# Reshaping a minibinder's interface with a tRNA methyltransferase

The target was tRNA (cytidine(34)-2'-O)-methyltransferase from Gammaproteobacteria.

Target sequence: MFHIILYQPQIPQNTGGILRLCANTGTKLHIIEPMGFQLSDKQLKRSGLDYIANAVLQRYEDLESCLSSIKANNVYLCSTKAATVYSDAQFCENDALIFGSETNGLPLEVMQVYPEDRKITIPMCTEHGRSLNLAMACGIVIYEAWRQLSFK

Starting minibinder: SDDEEDDRSVERVLRMVKIVLRPAFSIKHLRQIIKLLKGLLKKKGLGPSLREEVRKLIAYLEEEIKKREQ

Predicted structure:
């Protein structure tokens, strides 16, 4: 079991996709407010996500309270600016994966305090691409982490 | 103002260090955190209370490193 932490997500379709990802992988989803959109009970019911959100989703006012609450094993920051490729990380049960917002990534204050071997990136062909869709990035990293645990 | 921005930035870094800090961190990681904290002391607009908090945290981390090197 893993944790995904979304820092101030801005695009509801990405968050909805990640919520489904978490449900299908036994992953807990944590959202650090403010979001760039409203996630109302009515909107969740209309998209069929209300049961999933009740089971796997928690919301927090800041990253500090989230990290204190979940007491994760390792914490990894997922960033295009990191040097360690995500597949080189050695993931363990109860690890947390933090993803920045679609628009601004993670704050410098957060990035500065973690060691370099806790900052991971997804390799990309930089000639034409600059970033991956947030939900795609979450899927890539969570499935590698789960693969390392033999999908248990 | 600039002084208020520096104080808010340093407060955020201090909160994050306190949350991130783990007994399992290597001496290398503790030294990286100390270097970051010493950099914060170079900010001219930093208030005296925050300076003292940064100094106390540095002293704590330096003592932890000394304990492990014995």
């Amino acid at each position: 079991m893993f944790h995904i932490i979304l820092y101030q997500p801005q695009i509801p379709q990405n968050t909805g996709g990640i919520l489904r990802l978490c449900a299908n992988t036994g992953t807990k989803l944590h959202i650090i407010e403010p979001m760039g959109f409203q996630l109302s009970d009515k909107q969740l019911k209309r998209s069929g996500l209300d049961y999933i959100a009740n089971a796997v989703l928690q919301r927090y006012e800041d990253l500090e309270s989230c990290l204190s609450s979940i007491k994760a094993n390792n914490v990894y920051l997922c960033s295009t600016k990191a040097a360690t490729v995500y597949s080189d990380a050695q993931f363990c049960e109860n690890d947390a994966l933090i993803f920045g917002s679609e628009t601004n990534g993670l704050p410098l204050e957060v990035m500065q305090v973690y060691p370099e071997d806790r900052k991971i990136t997804i390799p990309m062909c930089t000639e034409h691409g600059r970033s991956l869709n947030l939900a795609m990035a979450c899927g890539i990293v969570i499935y590698e982490a789960w693969r390392q645990l033999s999908f248990k | 103002s600039d002084d208020e921005e520096d104080d808010r930035s340093v407060e955020r870094v201090l909160r994050m260090v306190k949350i991130v800090l783990r007994p399992a961190f290597s001496i290398k990681h503790l030294r990286q955190i100390i270097k970051l904290l010493k950099g914060l002391l170079k900010k001219k607009g930093l208030g005296p209370s925050l300076r003292e908090e940064v100094r106390k945290l540095i002293a704590y981390l330096e003592e932890e490193i000394k304990k492990r090197e014995q």

Every structure and binding effect below was predicted from computer-built interfaces, and none was measured.

## Mutant 1

Introducing arginine 15 to lysine, valine 20 to isoleucine and histidine 29 to glutamine into the binder was predicted to lower binding. In the parent, meaning the best design so far, Arg15 grazed target Glu64, Val20 rested on target Val113 and Tyr114, and His29 lay against target Pro115. The mutant could not be placed reliably on the target. A bulkier residue 20 or the loss of the histidine ring may have spoiled the fit.

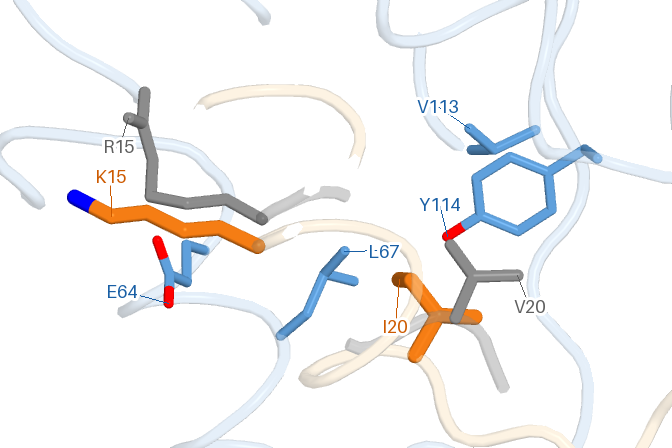
Valine 20 to isoleucine and arginine 15 to lysine on the parent's pose, with old side chains gray, new ones orange, and target Glu64, Leu67, Val113 and Tyr114 blue. Each close-up shows one of several predicted models, with close polar atoms joined by dashes; the discussion ignores those that don't recur across predictions.

## Mutant 2

For methionine 16 to glutamine, valine 17 to isoleucine and histidine 29 to phenylalanine, the predicted binding verdict was unfavorable. On the binder's first helix, Met16 had covered target Val110 and Val113, with Val17 also touching Val113. No dependable complex emerged. A polar amide may suit those valines poorly, although the other replacements could share the blame.

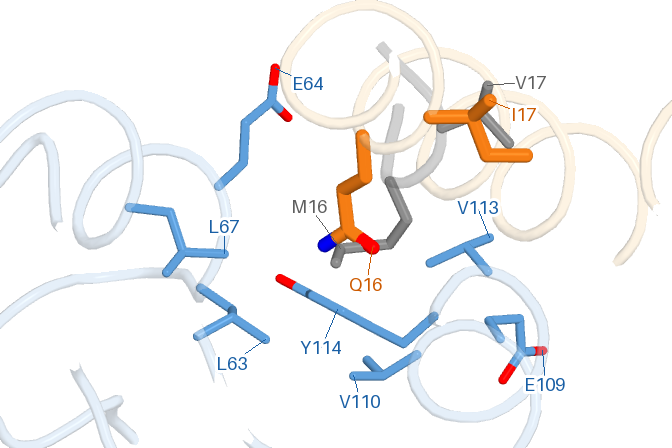
Methionine 16 to glutamine and valine 17 to isoleucine, overlaid near target Val110 and Val113.

## Mutant 3

Under isoleucine 34 to valine, the computed affinity hardly moved. Neither side chain, on the second helix, kept contact with the target. Hydrogen bonds appeared elsewhere, from binder Ser9 to target Glu109 and binder Arg12 to target Tyr7, without evident benefit. The parent was kept.

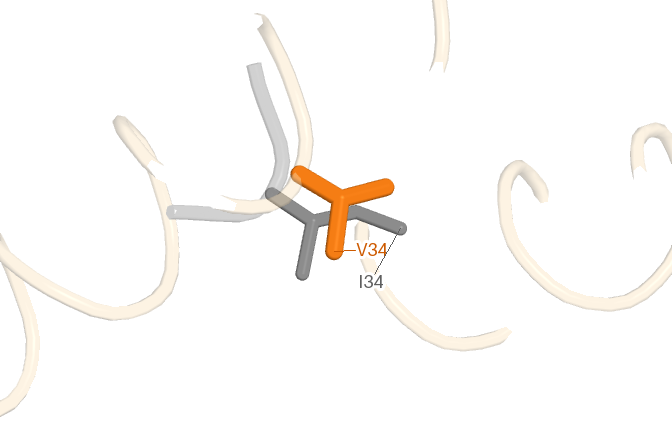
Isoleucine 34 to valine, with no target residue close enough to draw.

## Mutant 4

With leucine 14 to alanine and valine 17 to threonine in place, the binder was expected to bind far worse. Leu14 had made no steady target contact, while Val17 had leaned on target Val113. The mutant had no convincing bound arrangement. Shortening Leu14 may have loosened the binder's own packing, and threonine brought a hydroxyl to a nonpolar contact.

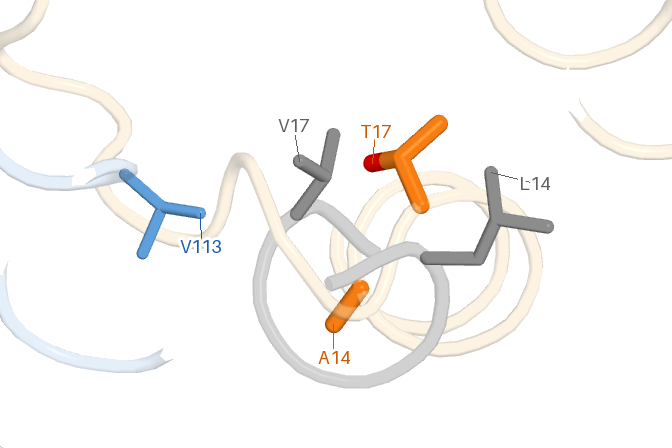
Valine 17 to threonine and leucine 14 to alanine, overlaid with target Val113.

## Mutant 5

The predicted binding change for alanine 24 to glycine was negligible. This binder loop position held no lasting target contact with or without its methyl group. The two hydrogen bonds seen in mutant 3 reappeared, and the replacement was not carried forward.

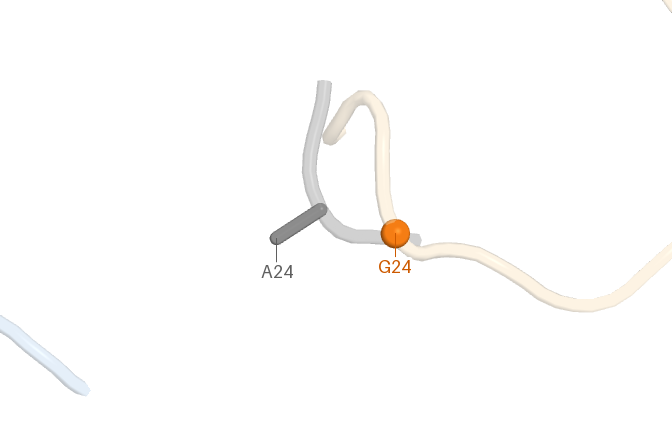
Alanine 24 to glycine, with no target residue within drawing range.

## Mutant 6

Arginine 12 to phenylalanine, valine 13 to alanine and leucine 36 to valine were assessed together, and the verdict was a predicted loss. Binder Arg12 and Val13 had met target Glu109, and binder Leu36 had reached target Gln112 and Val113. The mutant's placement was uncertain. Phenylalanine cannot complement an acid as arginine can, and the two shorter side chains may have left gaps.

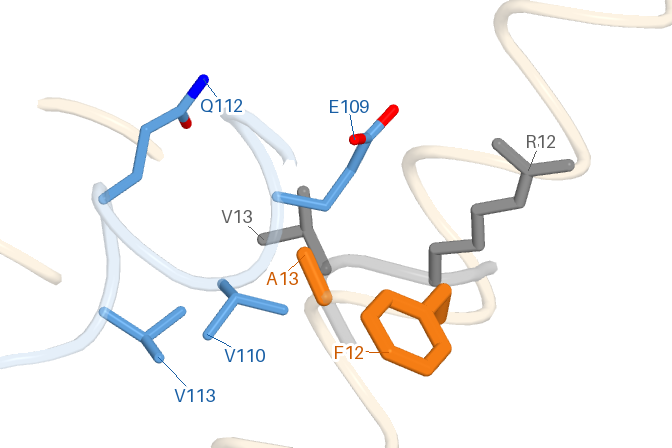
Arginine 12 to phenylalanine and valine 13 to alanine, overlaid near target Glu109, Val110, Gln112 and Val113.

## Mutant 7

Introducing arginine 12 to threonine and valine 54 to isoleucine was predicted to lower binding sharply. Arg12 had lain against target Glu109, whereas Val54, on the third helix, had no steady partner on the target. Without a reliable complex, the contacts could not explain the drop, though extra bulk at position 54 might have disturbed the binder's fold.

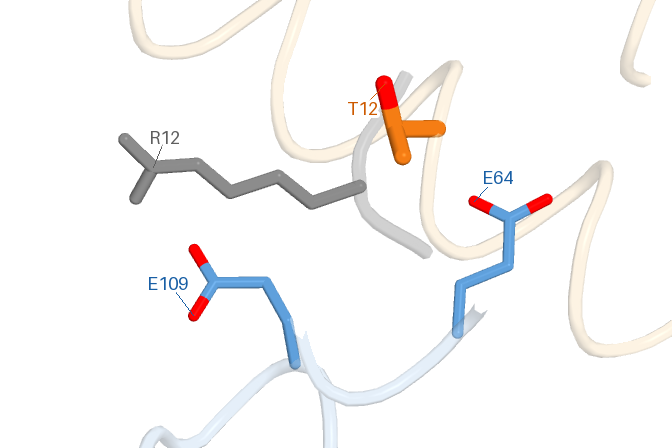
Arginine 12 to threonine, overlaid near target Glu64 and Glu109.

## Mutant 8

For valine 13 to serine, valine 20 to serine and proline 23 to glutamine, the predicted binding verdict was favorable. Pro23, in a binder loop, had made no steady contact. Gln23 hydrogen-bonded to the backbone of target Asn73 and Val75 and nestled against Asn74 and Val75. A glutamine amide can both donate and accept hydrogen bonds, which suits exposed backbone and may explain the gain, although it was not tested alone.

Binder Ser20 kept the contacts with target Val113 and Tyr114, while Ser13 only brushed target Glu109 and Gln112. Binder Ile19, Phe25 and Ile33 gained contacts with target Ser68, Tyr114 and Val113, respectively, and binder Val17 lost its hold on Val113. This mutant became the parent.

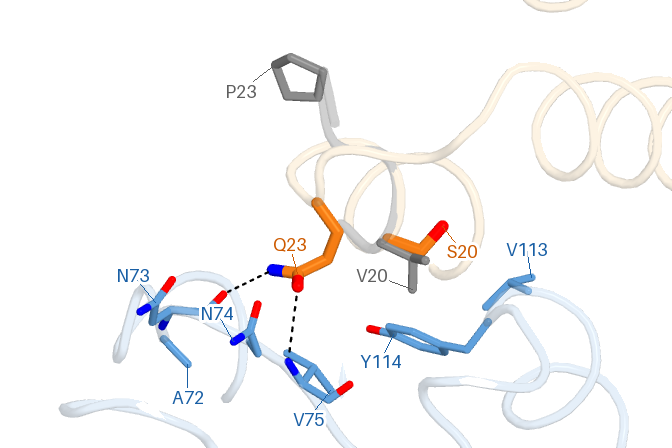
Proline 23 to glutamine and valine 20 to serine, overlaid near target Asn73, Asn74, Val75, Val113 and Tyr114.

## Mutant 9

Under methionine 16 to serine, serine 20 to asparagine and leucine 36 to methionine, the computed affinity fell steeply. Met16 had spanned target Leu63, Val110 and Val113, Ser20 had fitted against target Val113 and Tyr114, and Leu36 had met target Gln112. No trustworthy pose resulted. Serine was perhaps too short and polar to cover the hydrophobic patch, and asparagine may have crowded position 20.

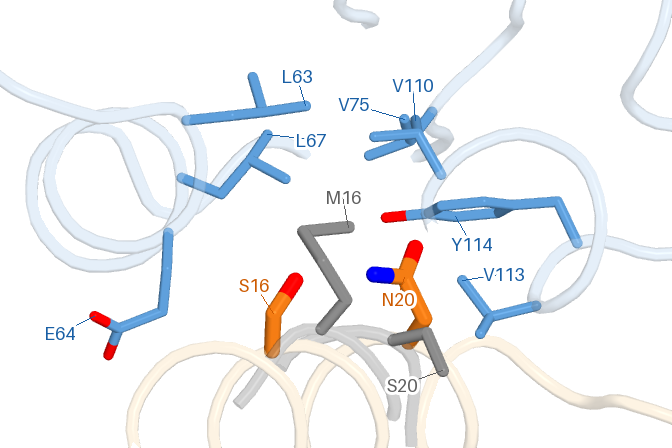
Methionine 16 to serine and serine 20 to asparagine, overlaid near target Leu63, Val110, Val113 and Tyr114.

## Mutant 10

With arginine 22 to serine, isoleucine 33 to leucine and leucine 36 to aspartate in place, the binder was expected to bind much more weakly. The old residues had touched target Ser68, Val113 and Gln112, respectively, and the new contacts could not be established. Aspartate was a plausible culprit, since partly burying a charge is costly, but its effect was not isolated.

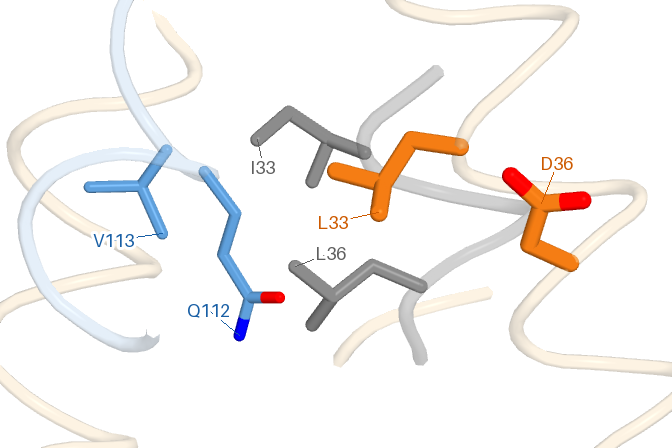
Isoleucine 33 to leucine and leucine 36 to aspartate, overlaid near target Gln112 and Val113.

## Mutant 11

The predicted binding change for isoleucine 33 to leucine alone was an increase. Both side chains reached from the second helix to target Val113, so the contacts did not explain the gain. Leucine branches farther from the backbone and generally favors helices, which may have improved the fit. The result also suggested that mutant 10 had suffered from its other replacements. This mutant became the parent.

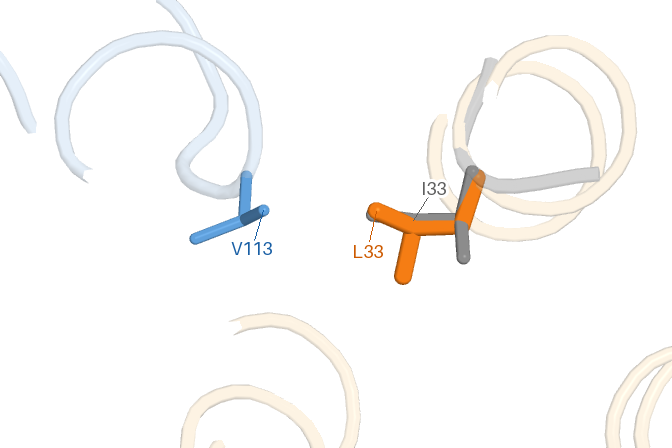
Isoleucine 33 to leucine beside target Val113.

## Mutant 12

Arginine 12 to threonine and methionine 16 to leucine were assessed together, and the verdict was a predicted gain. The parent's Arg12 had formed a salt bridge with target Glu109, whereas Thr12 merely skimmed target Glu64. Met16 had touched target Leu63, Glu64, Val110 and Val113; Leu16 settled against Glu64, Glu109 and Val110. Binder Ser20 also lost contact with target Val113.

Leucine, being less flexible than methionine, may have cost less to fix in place, but neither replacement could be credited alone. The salt bridge appeared dispensable here, and threonine seemed less likely to have been the sole problem in mutant 7. Both replacements passed into the new parent.

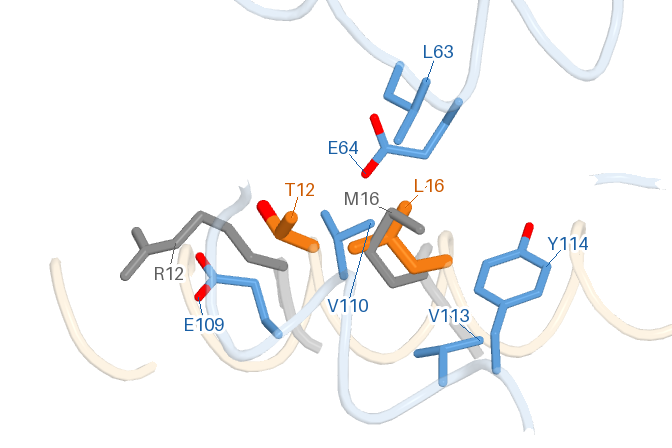
Methionine 16 to leucine and arginine 12 to threonine near target Leu63, Glu64, Glu109, Val110 and Val113.

## Mutant 13

Introducing isoleucine 27 to valine, leucine 33 to asparagine and glycine 47 to serine was predicted to lower binding greatly. Binder positions 27 and 47 had no steady target contact before or after. Leu33 had packed against target Val113, which Asn33 scarcely reached, suggesting the loss of a useful hydrophobic contact. Binder Phe25 also left target Tyr114, and new contacts from binder Leu16 and Val17 to target Val113 apparently did not compensate.

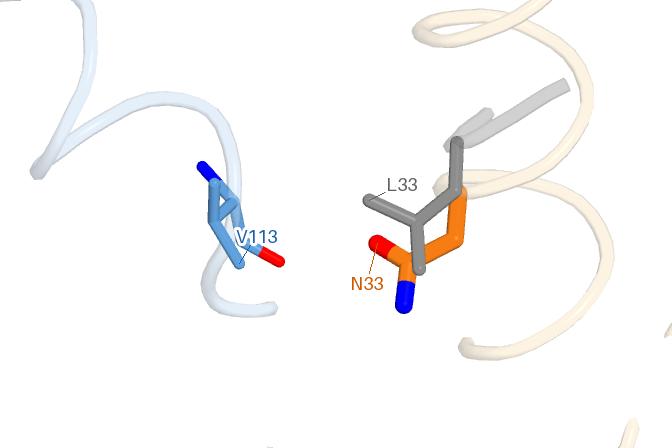
Leucine 33 to asparagine beside target Val113.

## Mutant 14

For serine 9 to alanine and leucine 46 to valine, the predicted binding verdict was unfavorable. Neither position, one in the first helix and one in a loop, engaged the target steadily in either design. Binder Ile19 lost contact with target Ser68, but the cause of the decline remained unclear.

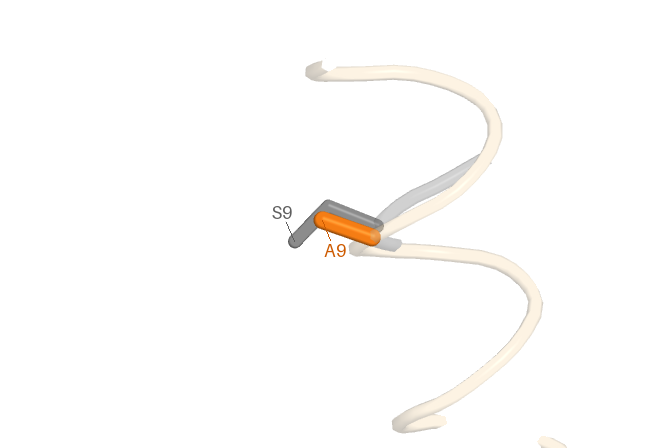
Serine 9 to alanine, with no target residue near enough to show.

## Mutant 15

Under aspartate 3 to alanine, serine 9 to alanine and glycine 39 to glutamate, the computed affinity dropped far. Binder positions 3 and 39 stayed out of steady contact. Ala9 newly touched target Glu109, and binder Ser13 hydrogen-bonded to that residue's backbone and to target Gln112. Meanwhile, binder Leu16, Ile19 and Ser20 lost target Glu109, Ser68 and Tyr114, respectively. The first helix seemed to have traded valuable packing for less useful contacts nearer its start.

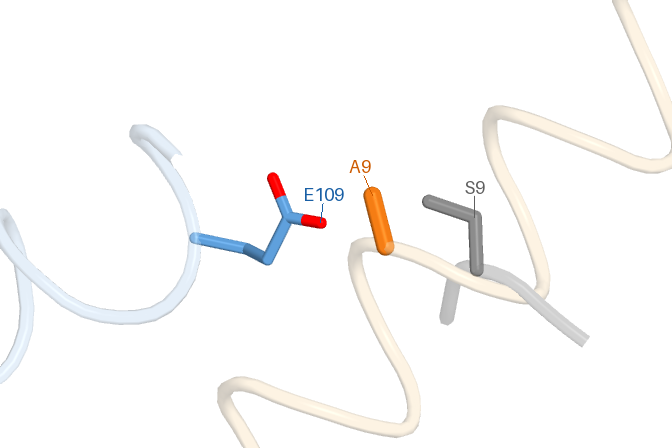
Serine 9 to alanine beside target Glu109.

## Mutant 16

With serine 9 to alanine and valine 17 to threonine in place, the binder was expected to bind far less well. Ala9 again met target Glu109, and Thr17, like the valine before it, only grazed target Val113. Binder Ser13 gained the same hydrogen bonds as in mutant 15, while binder Leu16, Ile19 and Phe25 parted from target Glu109, Ser68 and Tyr114, respectively. Added hydrogen bonds again appeared a poor exchange for packing.

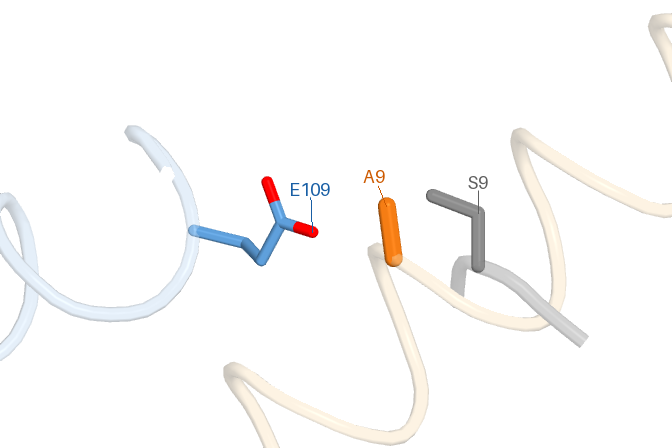
Serine 9 to alanine, shown with target Glu109.

## Mutant 17

The predicted binding change for arginine 22 to phenylalanine and phenylalanine 25 to leucine was a large decrease. Arg22 had lightly touched target Ser68 and Lys71, and Phe25, in the loop, had rested on target Tyr114 and Pro115. The bound position became uncertain. Leucine may have matched those rings less well than a flat aromatic face did, and Phe22 may have been ill suited to its polar neighbors.

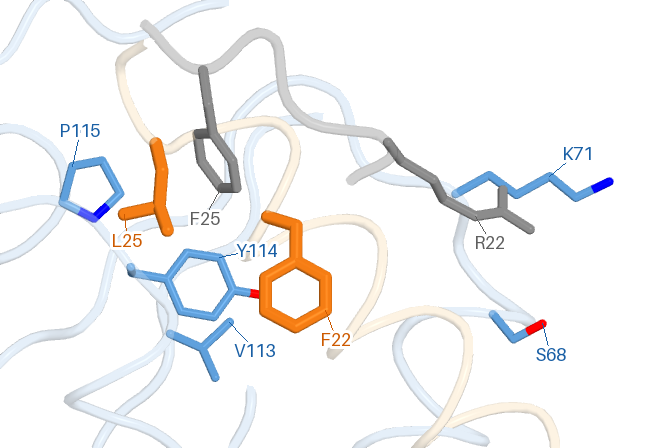
Phenylalanine 25 to leucine and arginine 22 to phenylalanine, overlaid near target Ser68, Lys71, Tyr114 and Pro115.

## Mutant 18

Leucine 33 to asparagine was assessed alone, and the verdict was a large predicted loss. Packing against target Val113 dwindled to a faint touch, even as binder Leu16 and Val17 gained contact with that valine. This replacement was thus enough to account for mutant 13. With leucine preferred to both isoleucine and asparagine, position 33 appeared to need a hydrophobic side chain of suitable shape.

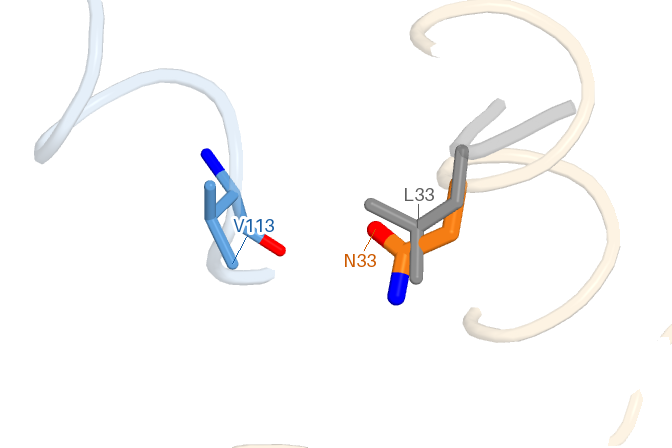
Leucine 33 to asparagine, shown with target Val113.

## Mutant 19

Introducing aspartate 7 to lysine, arginine 22 to histidine and glutamine 23 to glutamate was predicted to lower binding severely. Binder Asp7 had lacked steady contact and Arg22 had only brushed target Ser68 and Lys71, but Gln23 had bonded to the backbone of target Asn73 and Val75. No credible complex was obtained. Charged glutamate cannot donate a hydrogen bond to a backbone carbonyl, making it a likely but unproven cause.

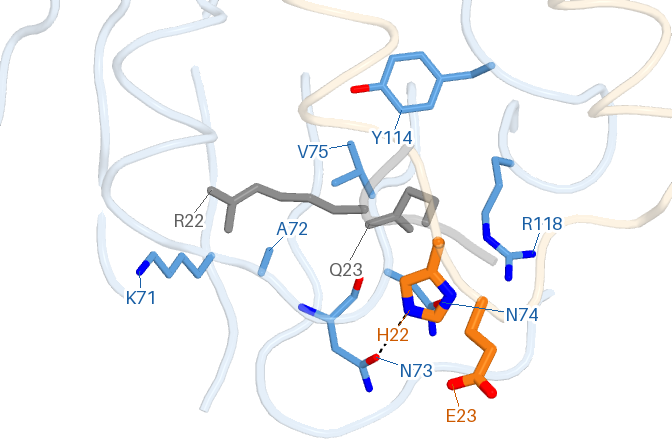
Arginine 22 to histidine and glutamine 23 to glutamate, overlaid near target Lys71, Asn73, Asn74 and Val75.

## What the predictions favored

The best design was mutant 12, predicted to bind far better than the start through a confidently modelled interface. It carried the new residues Thr12, Ser13, Leu16, Ser20, Gln23 and Leu33.

Final sequence: SDDEEDDRSVETSLRLVKISLRQAFSIKHLRQLIKLLKGLLKKKGLGPSLREEVRKLIAYLEEEIKKREQ

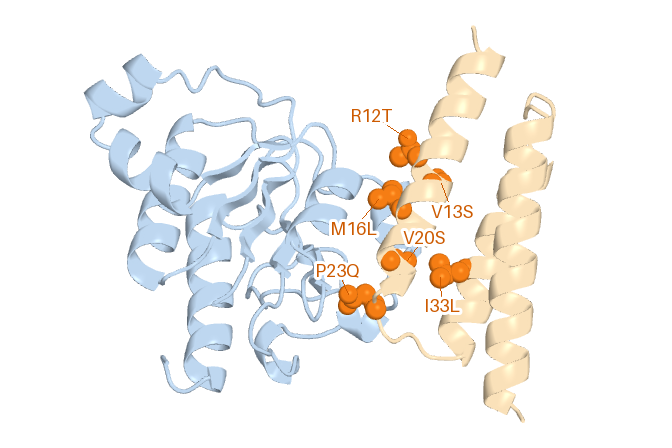
The final complex, with the target pale blue, the binder pale orange and side chains that differ from the start as orange spheres.

The predictions favored largely hydrophobic coverage of the target from Glu109 to Pro115. The clearest preference was for binder Leu33 against target Val113. Binder Leu16 covered target Glu64, Glu109 and Val110, and binder Leu36 met target Gln112. The rings of binder Phe25 and His29 lay against target Tyr114 and Pro115, with the histidine also bonding to the backbone of Val113, and a small binder Ser20 fitted beside that tyrosine. Alongside this patch, binder Arg15 met target Glu64, binder Ile19 covered target Leu67 and Ser68, and the neutral amide of binder Gln23 paired with the backbone of target Asn73 and Val75.

The predictions most clearly disfavored asparagine at binder position 33. Evidence from combined replacements also argued against polar residues at 16, a negative charge at 23 or 36, removing the rings at 25 and 29, alanine at 9 and threonine at 17. Overall, they favored preserving the central packing over adding polar contacts near the start of the first helix.